Changing a minibinder against a Pezizomycotina SSCRP protein

The binder covers a patch of strands and loops on an SSCRP protein from Pezizomycotina. This surface offers tyrosine and tryptophan rings, small nonpolar side chains, an arginine and exposed backbone.

Target sequence, possibly one domain of the protein: MFLSSALTLLTLASTAFAHPSLTPRDAQTVHLTFHGGPASYSMEFAADGVVHQTNNDIAVSIIDAPDYFAQSNCHFVTDGPVAFVSSISPQGVQQLLVGPPQPIRSVSCSGVCLPTYSDCYINGQPQGTCCAGYCAANKCRPWVNPYA

Starting binder: QIIIPKEEMKEILEDFKKNGLFPFNMDKHQMRELLKNVLSFLEKSEDPEMKKMLKKFAKAMEKELNQ

Predicted starting complex, target first:
């Protein structure tokens, strides 16, 4: 008979279990600071895919992302071609270097990353990407002493 | 320079003793930053057991970075 039986199985699978939906209350809060030399501005918003306008025209060269994996989980809109390069500041702050420096028009972030000291490995299985820092000895660890 | 806390380094070394470099999950840039800290601890540590583990860890990290 036809391959239509395979399509019926796909339909049943798609209705079997609802995946827990991410809501604004469940989404991680992102803090970003955009630097253009001595000038800067900050933003705070949920990592729920909503687009946020910066409304700021400074030429941004560095974006501090101390608590979220912005390199992969955020989308930054610019007028011109741009490259983002990950870096760690001397103070241990996770950053994106913006080349060439230019205004950032908007940003949206989505996806889950692992908070500091969360398990990044359990029983030899990776659990995801650390929001900041590095994964060592099964935990997401900060680059600097948070108590200093 | 970035200085990883001593207690964090102890936990990392204990895990290395058990599991080697797996399951460390970091790119080579992060590994170089961690290695810089390991070498700093090795230079400054006076604890013979900690120095022994730091030497082994540094050697393993250098080997991994050269692949």
């Amino acid at each position: 008979m036809f391959l239509s039986s395979a399509l019926t199985l796909l339909t049943l699978a798609s209705t079997a279990f609802a995946h827990p939906s991410l809501t604004p209350r469940d989404a991680q809060t992102v803090h970003l600071t955009f630097h253009g030399g001595p000038a800067s501005y900050s933003m705070e918003f949920a990592a729920d895919g909503v687009v946020h306008q910066t409304n700021n025209d400074i030429a941004v060269s560095i974006i501090d992302a101390p608590d979220y994996f912005a390199q992969s989980n955020c989308h930054f809109v610019t007028d011109g071609p741009v490259a983002f390069v990950s870096s760690i500041s001397p103070q241990g702050v996770q950053q994106l270097l913006v080349g060439p420096p230019q205004p950032i028009r908007s940003v949206s972030c989505s996806g889950v990353c692992l908070p500091t000291y969360s398990d990044c490995y359990i029983n030899g299985q990776p659990q995801g990407t650390c929001c900041a820092g590095y994964c060592a000895a099964n935990k997401c660890r900060p680059w600097v002493n948070p108590y200093a | 320079q970035i200085i990883i806390p001593k207690e964090e380094m102890k936990e990392i070394l204990e895990d290395f003793k058990k599991n080697g470099l797996f399951p460390f999950n970091m790119d080579k840039h992060q590994m170089r930053e961690l290695l810089k800290n390991v070498l700093s601890f090795l230079e400054k540590s006076e604890d013979p057991e900690m120095k022994k583990m730091l030497k082994k860890f540094a050697k393993a990290m250098e080997k991994e970075l050269n692949q």

All structures and binding outcomes here come from computation, not measurement. Residues numbered up to 67 are the binder's, and all higher numbers are the target's. Each mutant is made from the parent, the best design so far, and compared with it.

1. In the binder's first helix, E8 hydrogen-bonds to target Y117, rests against it and forms a salt bridge with R141. How does E8D affect the bound state? Result: It is predicted to be greatly stabilised, and this mutant becomes the parent. D8 keeps those contacts and also lies against R141. Binder I2 gains a backbone hydrogen bond to P90, while N25 loses one to C135. The shorter acid probably allows a closer fit.

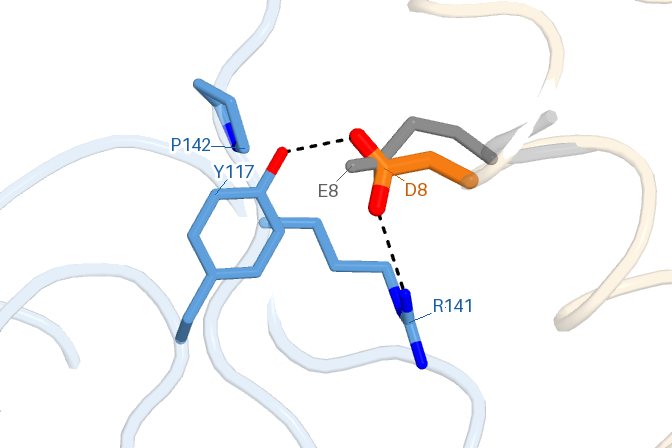
E8D, with the old side chain gray, the new one orange, and target Y117, R141 and P142 blue. Throughout, dashed lines are the polar contacts of just the one model drawn; a bond that most other predictions lack is treated as absent in the text.

2. Binder loop residue N25 leans on target Y121. Imagine a mutant differing only by N25G: how would its affinity compare? Result: Predicted affinity is far lower. Glycine makes no lasting contact, and I2 loses P90 and G92. Removing the side chain may both release Y121 and loosen the loop.

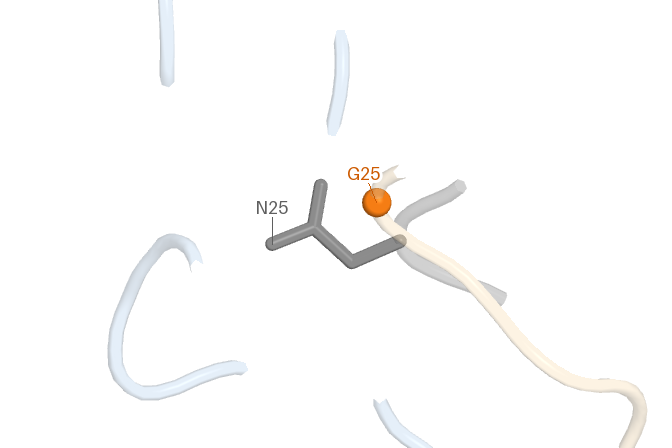
N25G, with the parent overlaid on the mutant's pose.

3. In the binder's opening loop, I2 touches target G92 and W143 and shares a backbone hydrogen bond with P90. Is binding lower or higher after I2L? Result: Much lower, as modelled. Leucine touches I88 and W143 but gives up P90 and G92. The two side chains are isomers, so shape seems to matter beyond hydrophobicity.

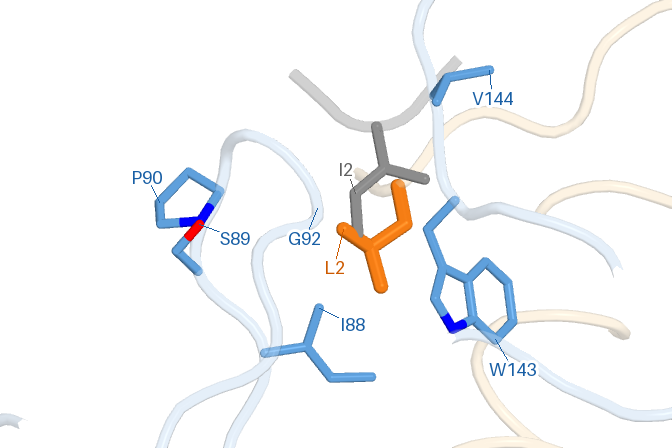
I2L beside target I88, P90, G92 and W143.

4. Binder Q1 bonds to the backbone of target P90, D8 holds Y117 and R141, and N25 meets Y121. Would one expect weaker binding with Q1W, D8E and N25V together? Result: Yes, far weaker binding is predicted. The mutant cannot be placed reliably on the target. Undoing E8D plausibly contributes, but the three effects cannot be separated.

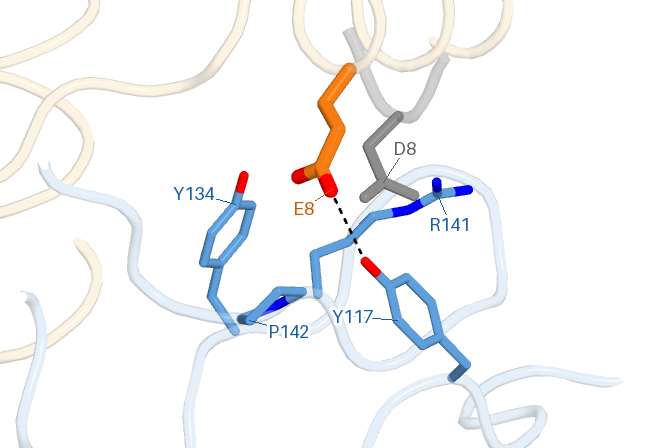
The D8E change near target Y117, Y134, R141 and P142.

5. M61, in the binder's third helix, has no consistent target contact. What does M61L do to the bound state? Result: The modelled complex is strongly destabilised. Leucine also stays off the target, yet E11 no longer nestles against R141 and H29 loses a hydrogen bond to I88. The contacts do not explain this distant effect.

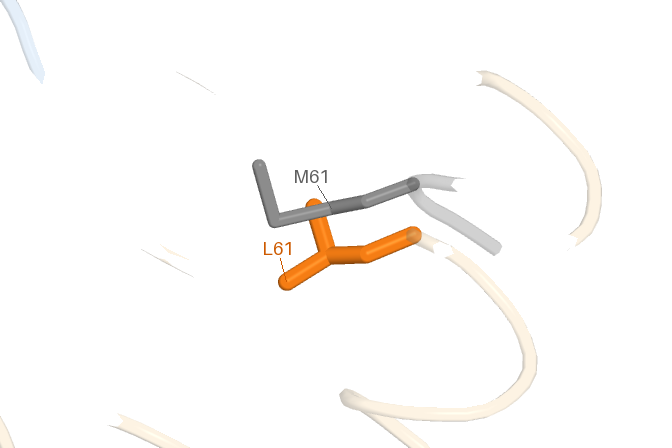
M61L, with no target residue near enough to draw.

6. L34, in the binder's second helix, sits against target W143. How would affinity compare with L34F as the only change? Result: Computed affinity is lower than the parent's. The ring reaches Y134 as well as W143, and I3 gains a backbone bond to W143, but I4 loses touch with that tryptophan. Extra bulk may disturb neighbouring contacts in this parent.

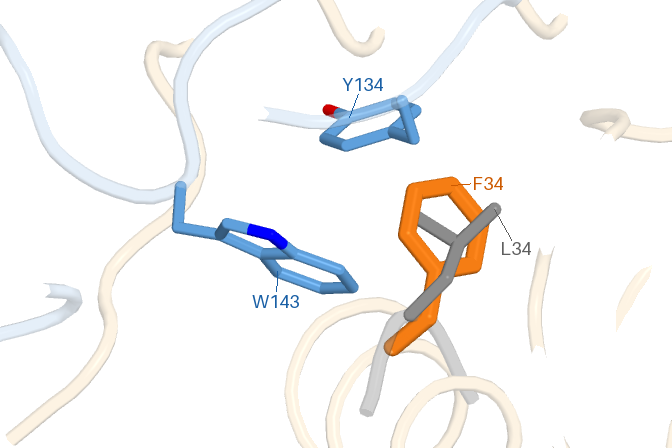
L34F with target Y134 and W143.

7. Binder loop residue M26 lies against target Y134. Does binding fall or rise after M26H? Result: It is predicted to fall sharply. Histidine keeps Y134 and hydrogen-bonds to the backbone of G133 and C135, but I2, I4 and P5 lose their respective contacts with P90, W143 and V144. The new polar bonds apparently cannot repay those losses.

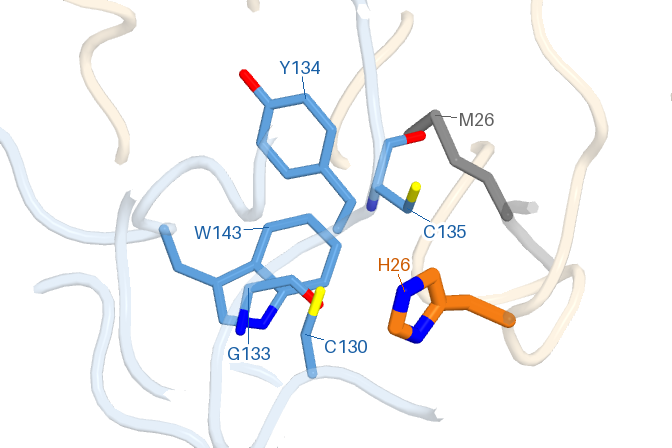
M26H among target G133, Y134, C135 and W143.

8. The backbone of binder Q1 hydrogen-bonds to that of target P90. Should the Q1R mutant bind less well? Result: No, comparable binding is anticipated, and the parent stays. Arginine makes the same bond, which presumably depends little on the side chain.

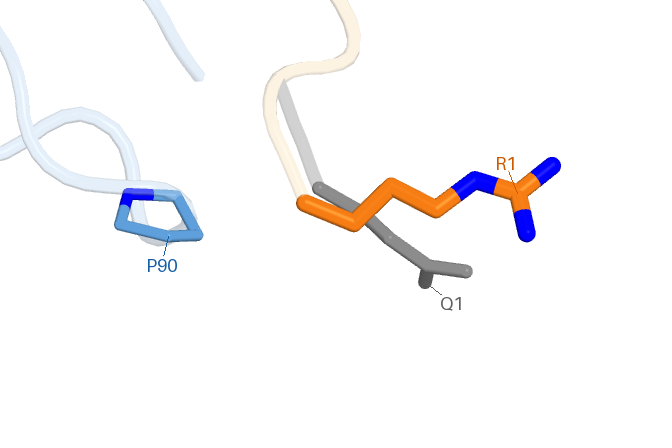
Q1R next to target P90.

9. Binder D8 hydrogen-bonds to target Y117 and pairs with the positive R141. How would you describe the impact of D8N on the bound state? Result: Severe destabilisation is predicted. No dependable bound arrangement emerges. Asparagine is about the size of aspartate but neutral, which suggests that the negative charge matters.

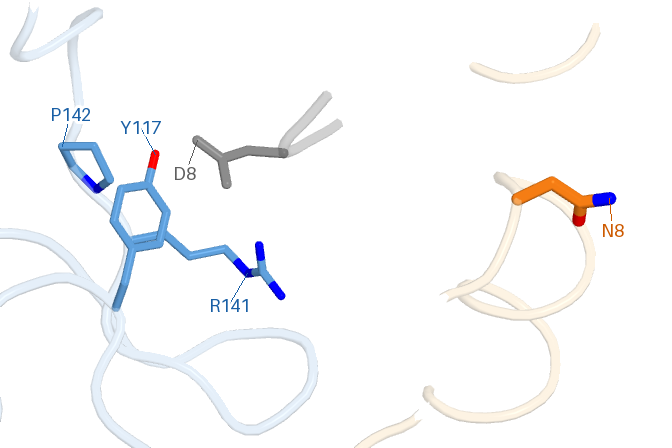
D8N overlaid on the parent's pose, with target Y117, R141 and P142.

10. Binder I3 grazes target W143, V144 and N145, F24 brushes Y121, and E33 rests on I88 and W143. Picture a mutant with I3V, F24K and E33V: how would its affinity compare? Result: Predicted affinity is higher, and all three changes carry forward. V3 still only grazes the target, K24 settles against Y121 with a backbone bond to C135, and V33 keeps W143. A better seated loop or a nonpolar neighbour for the tryptophan could help, but no change is isolated.

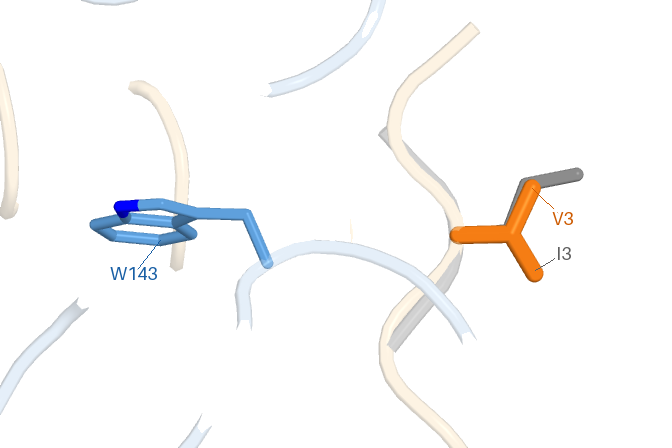
The I3V change beside target W143.

11. Binder D8 engages target Y117 and R141, H29 touches S87 and I88, and M61 makes no lasting contact. Is binding lower or higher after D8E, H29F and M61L? Result: Far lower, by prediction. E8 keeps the Y117 hydrogen bond but loses R141, F29 adds S86, and the opening loop loses its bonds to P90. E8 and L61 have each fared poorly already, so H29F cannot be judged.

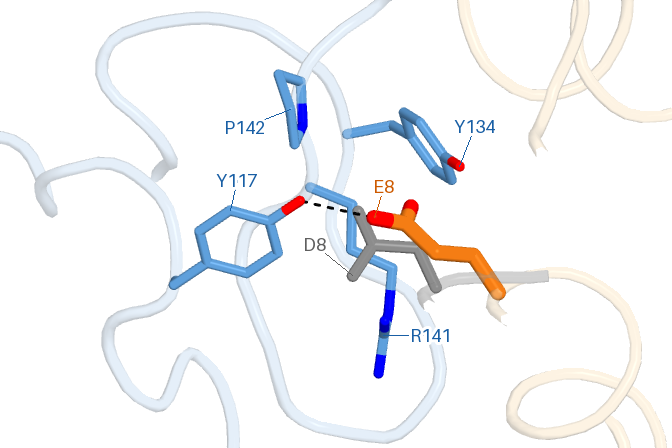
The D8E change with target Y117, Y134, R141 and P142.

12. Binder I2 contacts target P90, G92 and W143. Would one anticipate weaker binding from I2E? Result: Yes, weaker binding is expected. Glutamate finds no stable partner, Q1 lets go of P90, and K24 loses Y121 and C135. A charged group probably suits this largely nonpolar spot poorly.

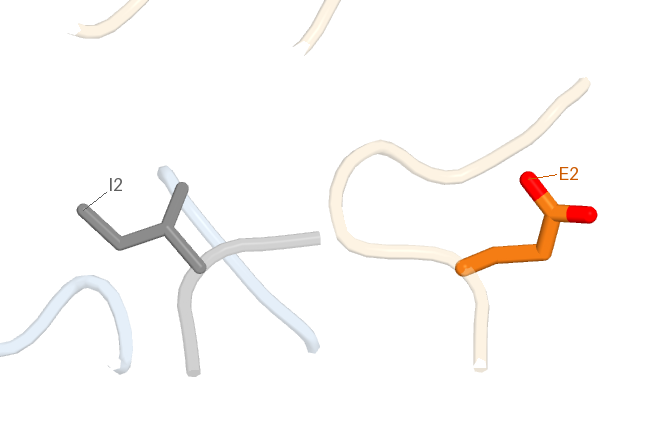
I2E, with the parent superimposed on the mutant's pose.

13. Binder loop residue F22 has no persistent target contact. What is the impact of F22Q on the bound state? Result: The computed complex is stabilised, and the mutant becomes the parent. Glutamine makes no steady contact either, but N25 now touches and hydrogen-bonds to Y121 and L34 meets W143, while P23 loses A136 and K24 its bond to C135. The benefit appears indirect, perhaps through a rearranged loop.

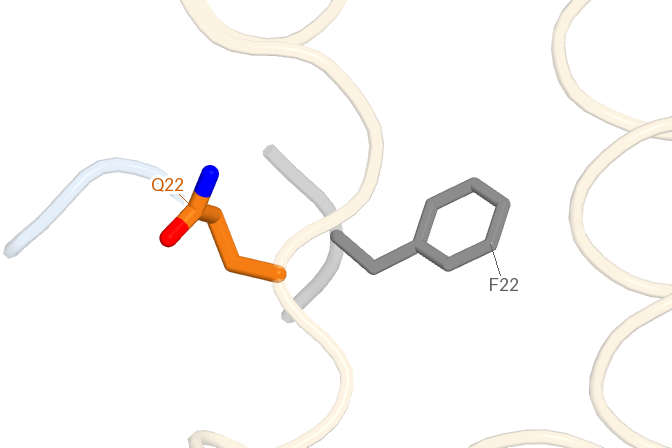
F22Q, with no target residue within drawing range.

14. Binder I4 rests on target W143. Suppose the only change is I4R: how would affinity compare? Result: Modelled affinity is far lower. The binder shifts, R4 lies against Y117 close to R141, and I2 loses P90, G92 and W143. Lost nonpolar contact and repulsion between the arginines are likely causes.

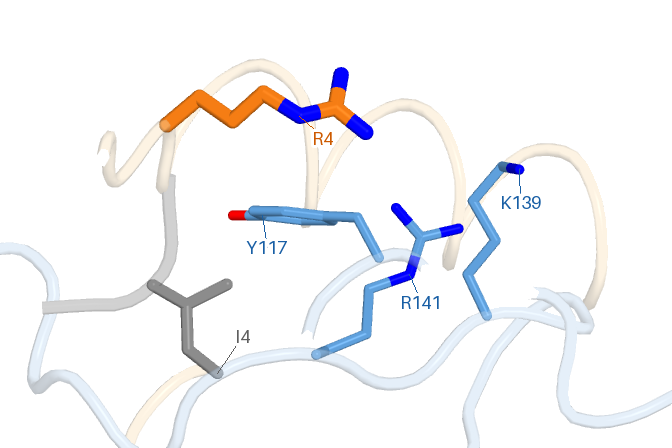
I4R near target Y117, K139 and R141, with the parent overlaid on the mutant's pose.

15. In the current parent, binder L34 touches target W143. Is binding lower or higher after L34F in this setting? Result: Neither; predicted binding is essentially the same, and leucine stays. The ring again adds Y134, while N25 loses its hydrogen bond to Y121. In both parents, the added contact seems to carry a cost elsewhere.

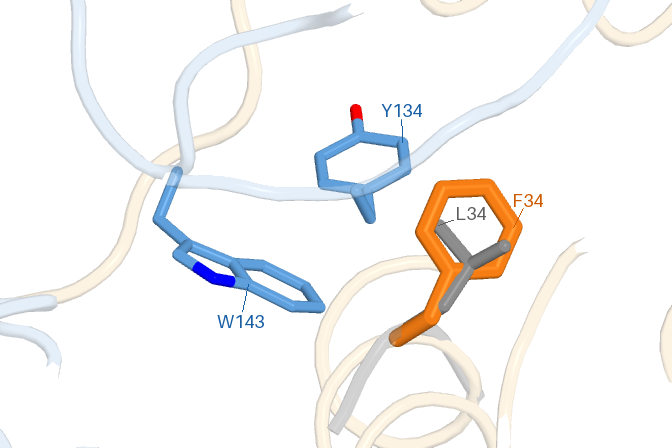
L34F alongside target Y134 and W143.

16. Binder I4 has target W143 as its partner. Would the I4L mutant be expected to bind less well? Result: Yes, much weaker binding is anticipated. Leucine meets P142 instead, I2 loses P90 and W143, and V3 loses its backbone bond to W143. As at position 2, isoleucine's branch near the backbone may help keep this stretch extended along the target.

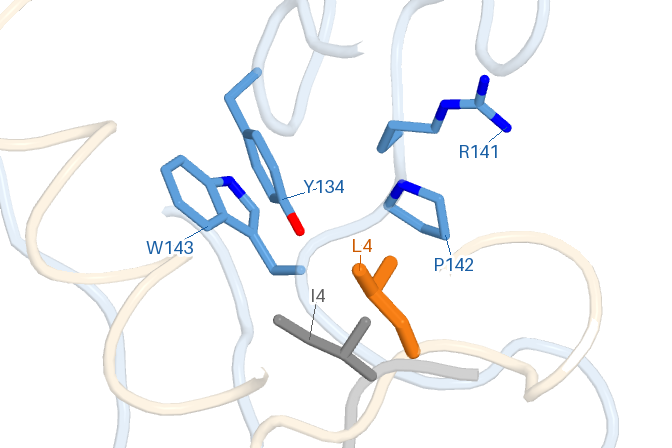
I4L among target Y134, R141, P142 and W143.

17. Binder I4 touches target W143, P5 lies on V144 and N145, and D8 holds Y117 and R141. How do I4T, P5L and D8Y together affect the bound state? Result: It is predicted to be heavily destabilised. The binder's placement is too uncertain to assign contacts. Losing the acid and the isoleucine could both hurt, though no single change can be blamed.

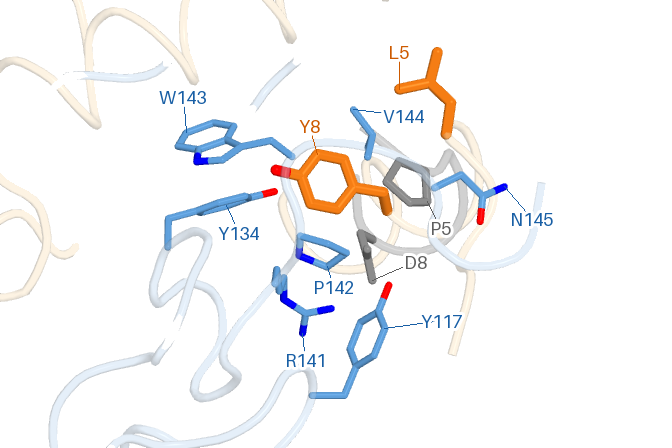
D8Y and P5L overlaid on the parent's pose, near target Y117, R141, W143, V144 and N145.

18. Binder I2 meets target P90, G92 and W143, D8 engages Y117 and R141, and H29 touches S87 and I88, bonding to the latter's backbone. How would a version with I2M, D8I and H29V compare in affinity? Result: Far lower affinity is computed. No trustworthy pose is found. Removing the charge at position 8 might suffice, judging by D8N, but the other changes are untested alone.

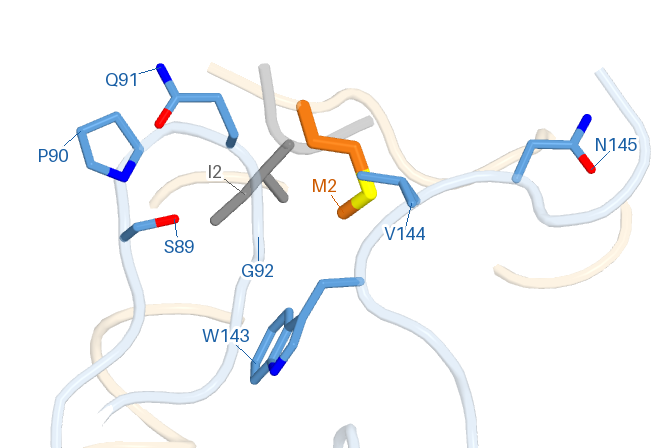
I2M overlaid on the parent's pose, near target P90, G92 and W143.

19. L39, in the binder's second helix, makes no sustained target contact. Does binding drop or rise after L39K? Result: Neither; modelled binding is roughly unchanged, and the parent is kept. Lysine also stays clear of the target, which may be why its charge is tolerated.

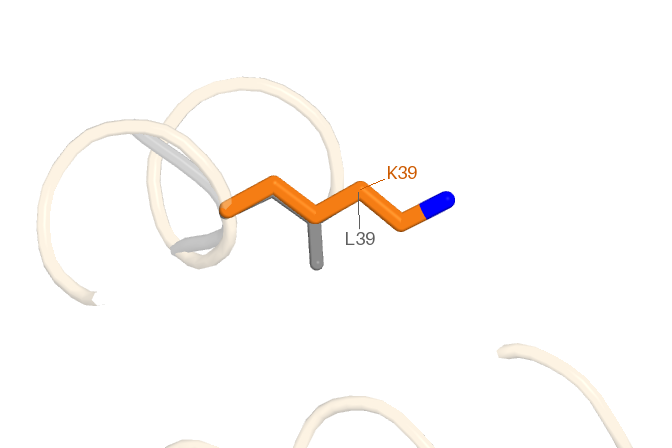
L39K, with no target residue close enough to show.

The best design overall is mutant 13, carrying I3V, E8D, F22Q, F24K and E33V. It is predicted to bind far better than the starting binder, and its interface is modelled with confidence.

Final binder: QIVIPKEDMKEILEDFKKNGLQPKNMDKHQMRVLLKNVLSFLEKSEDPEMKKMLKKFAKAMEKELNQ

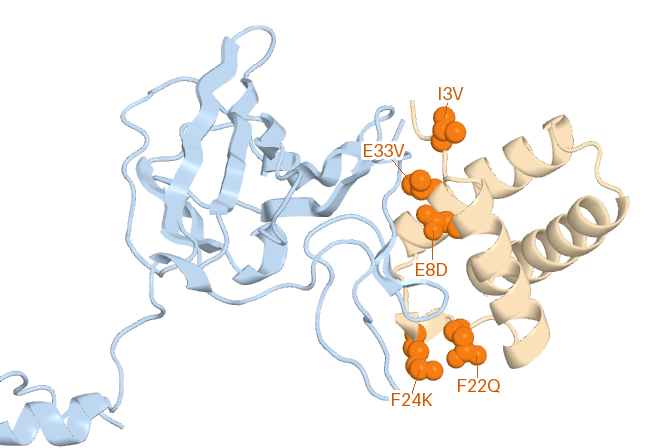
The final complex, with the target pale blue, the binder pale orange and side chains that differ from the start as orange spheres.

What does this target want from a binder? The predictions favor a short acid at binder position 8, facing target Y117 and R141. They favor isoleucines at 2 and 4 against W143, in a stretch whose backbone bonds to P90, W143 and N145. In the middle loop, they prefer asparagine at 25 against Y121 and methionine at 26 against Y134. Binder E11, I12, D15, H29 and Q30 also line the modelled interface but are not tested alone, and K24 and V33 are supported only as a group with V3. Away from the contacts, glutamine is favored over phenylalanine at 22 and methionine over leucine at 61, while positions 1 and 39 tolerate a positive charge.

The predictions argue against lengthening or neutralising D8, placing leucine at 2 or 4, an acid at 2, arginine at 4, glycine at 25 or histidine at 26. Phenylalanine at 34 brings no predicted gain, so weigh any new contact against those lost elsewhere.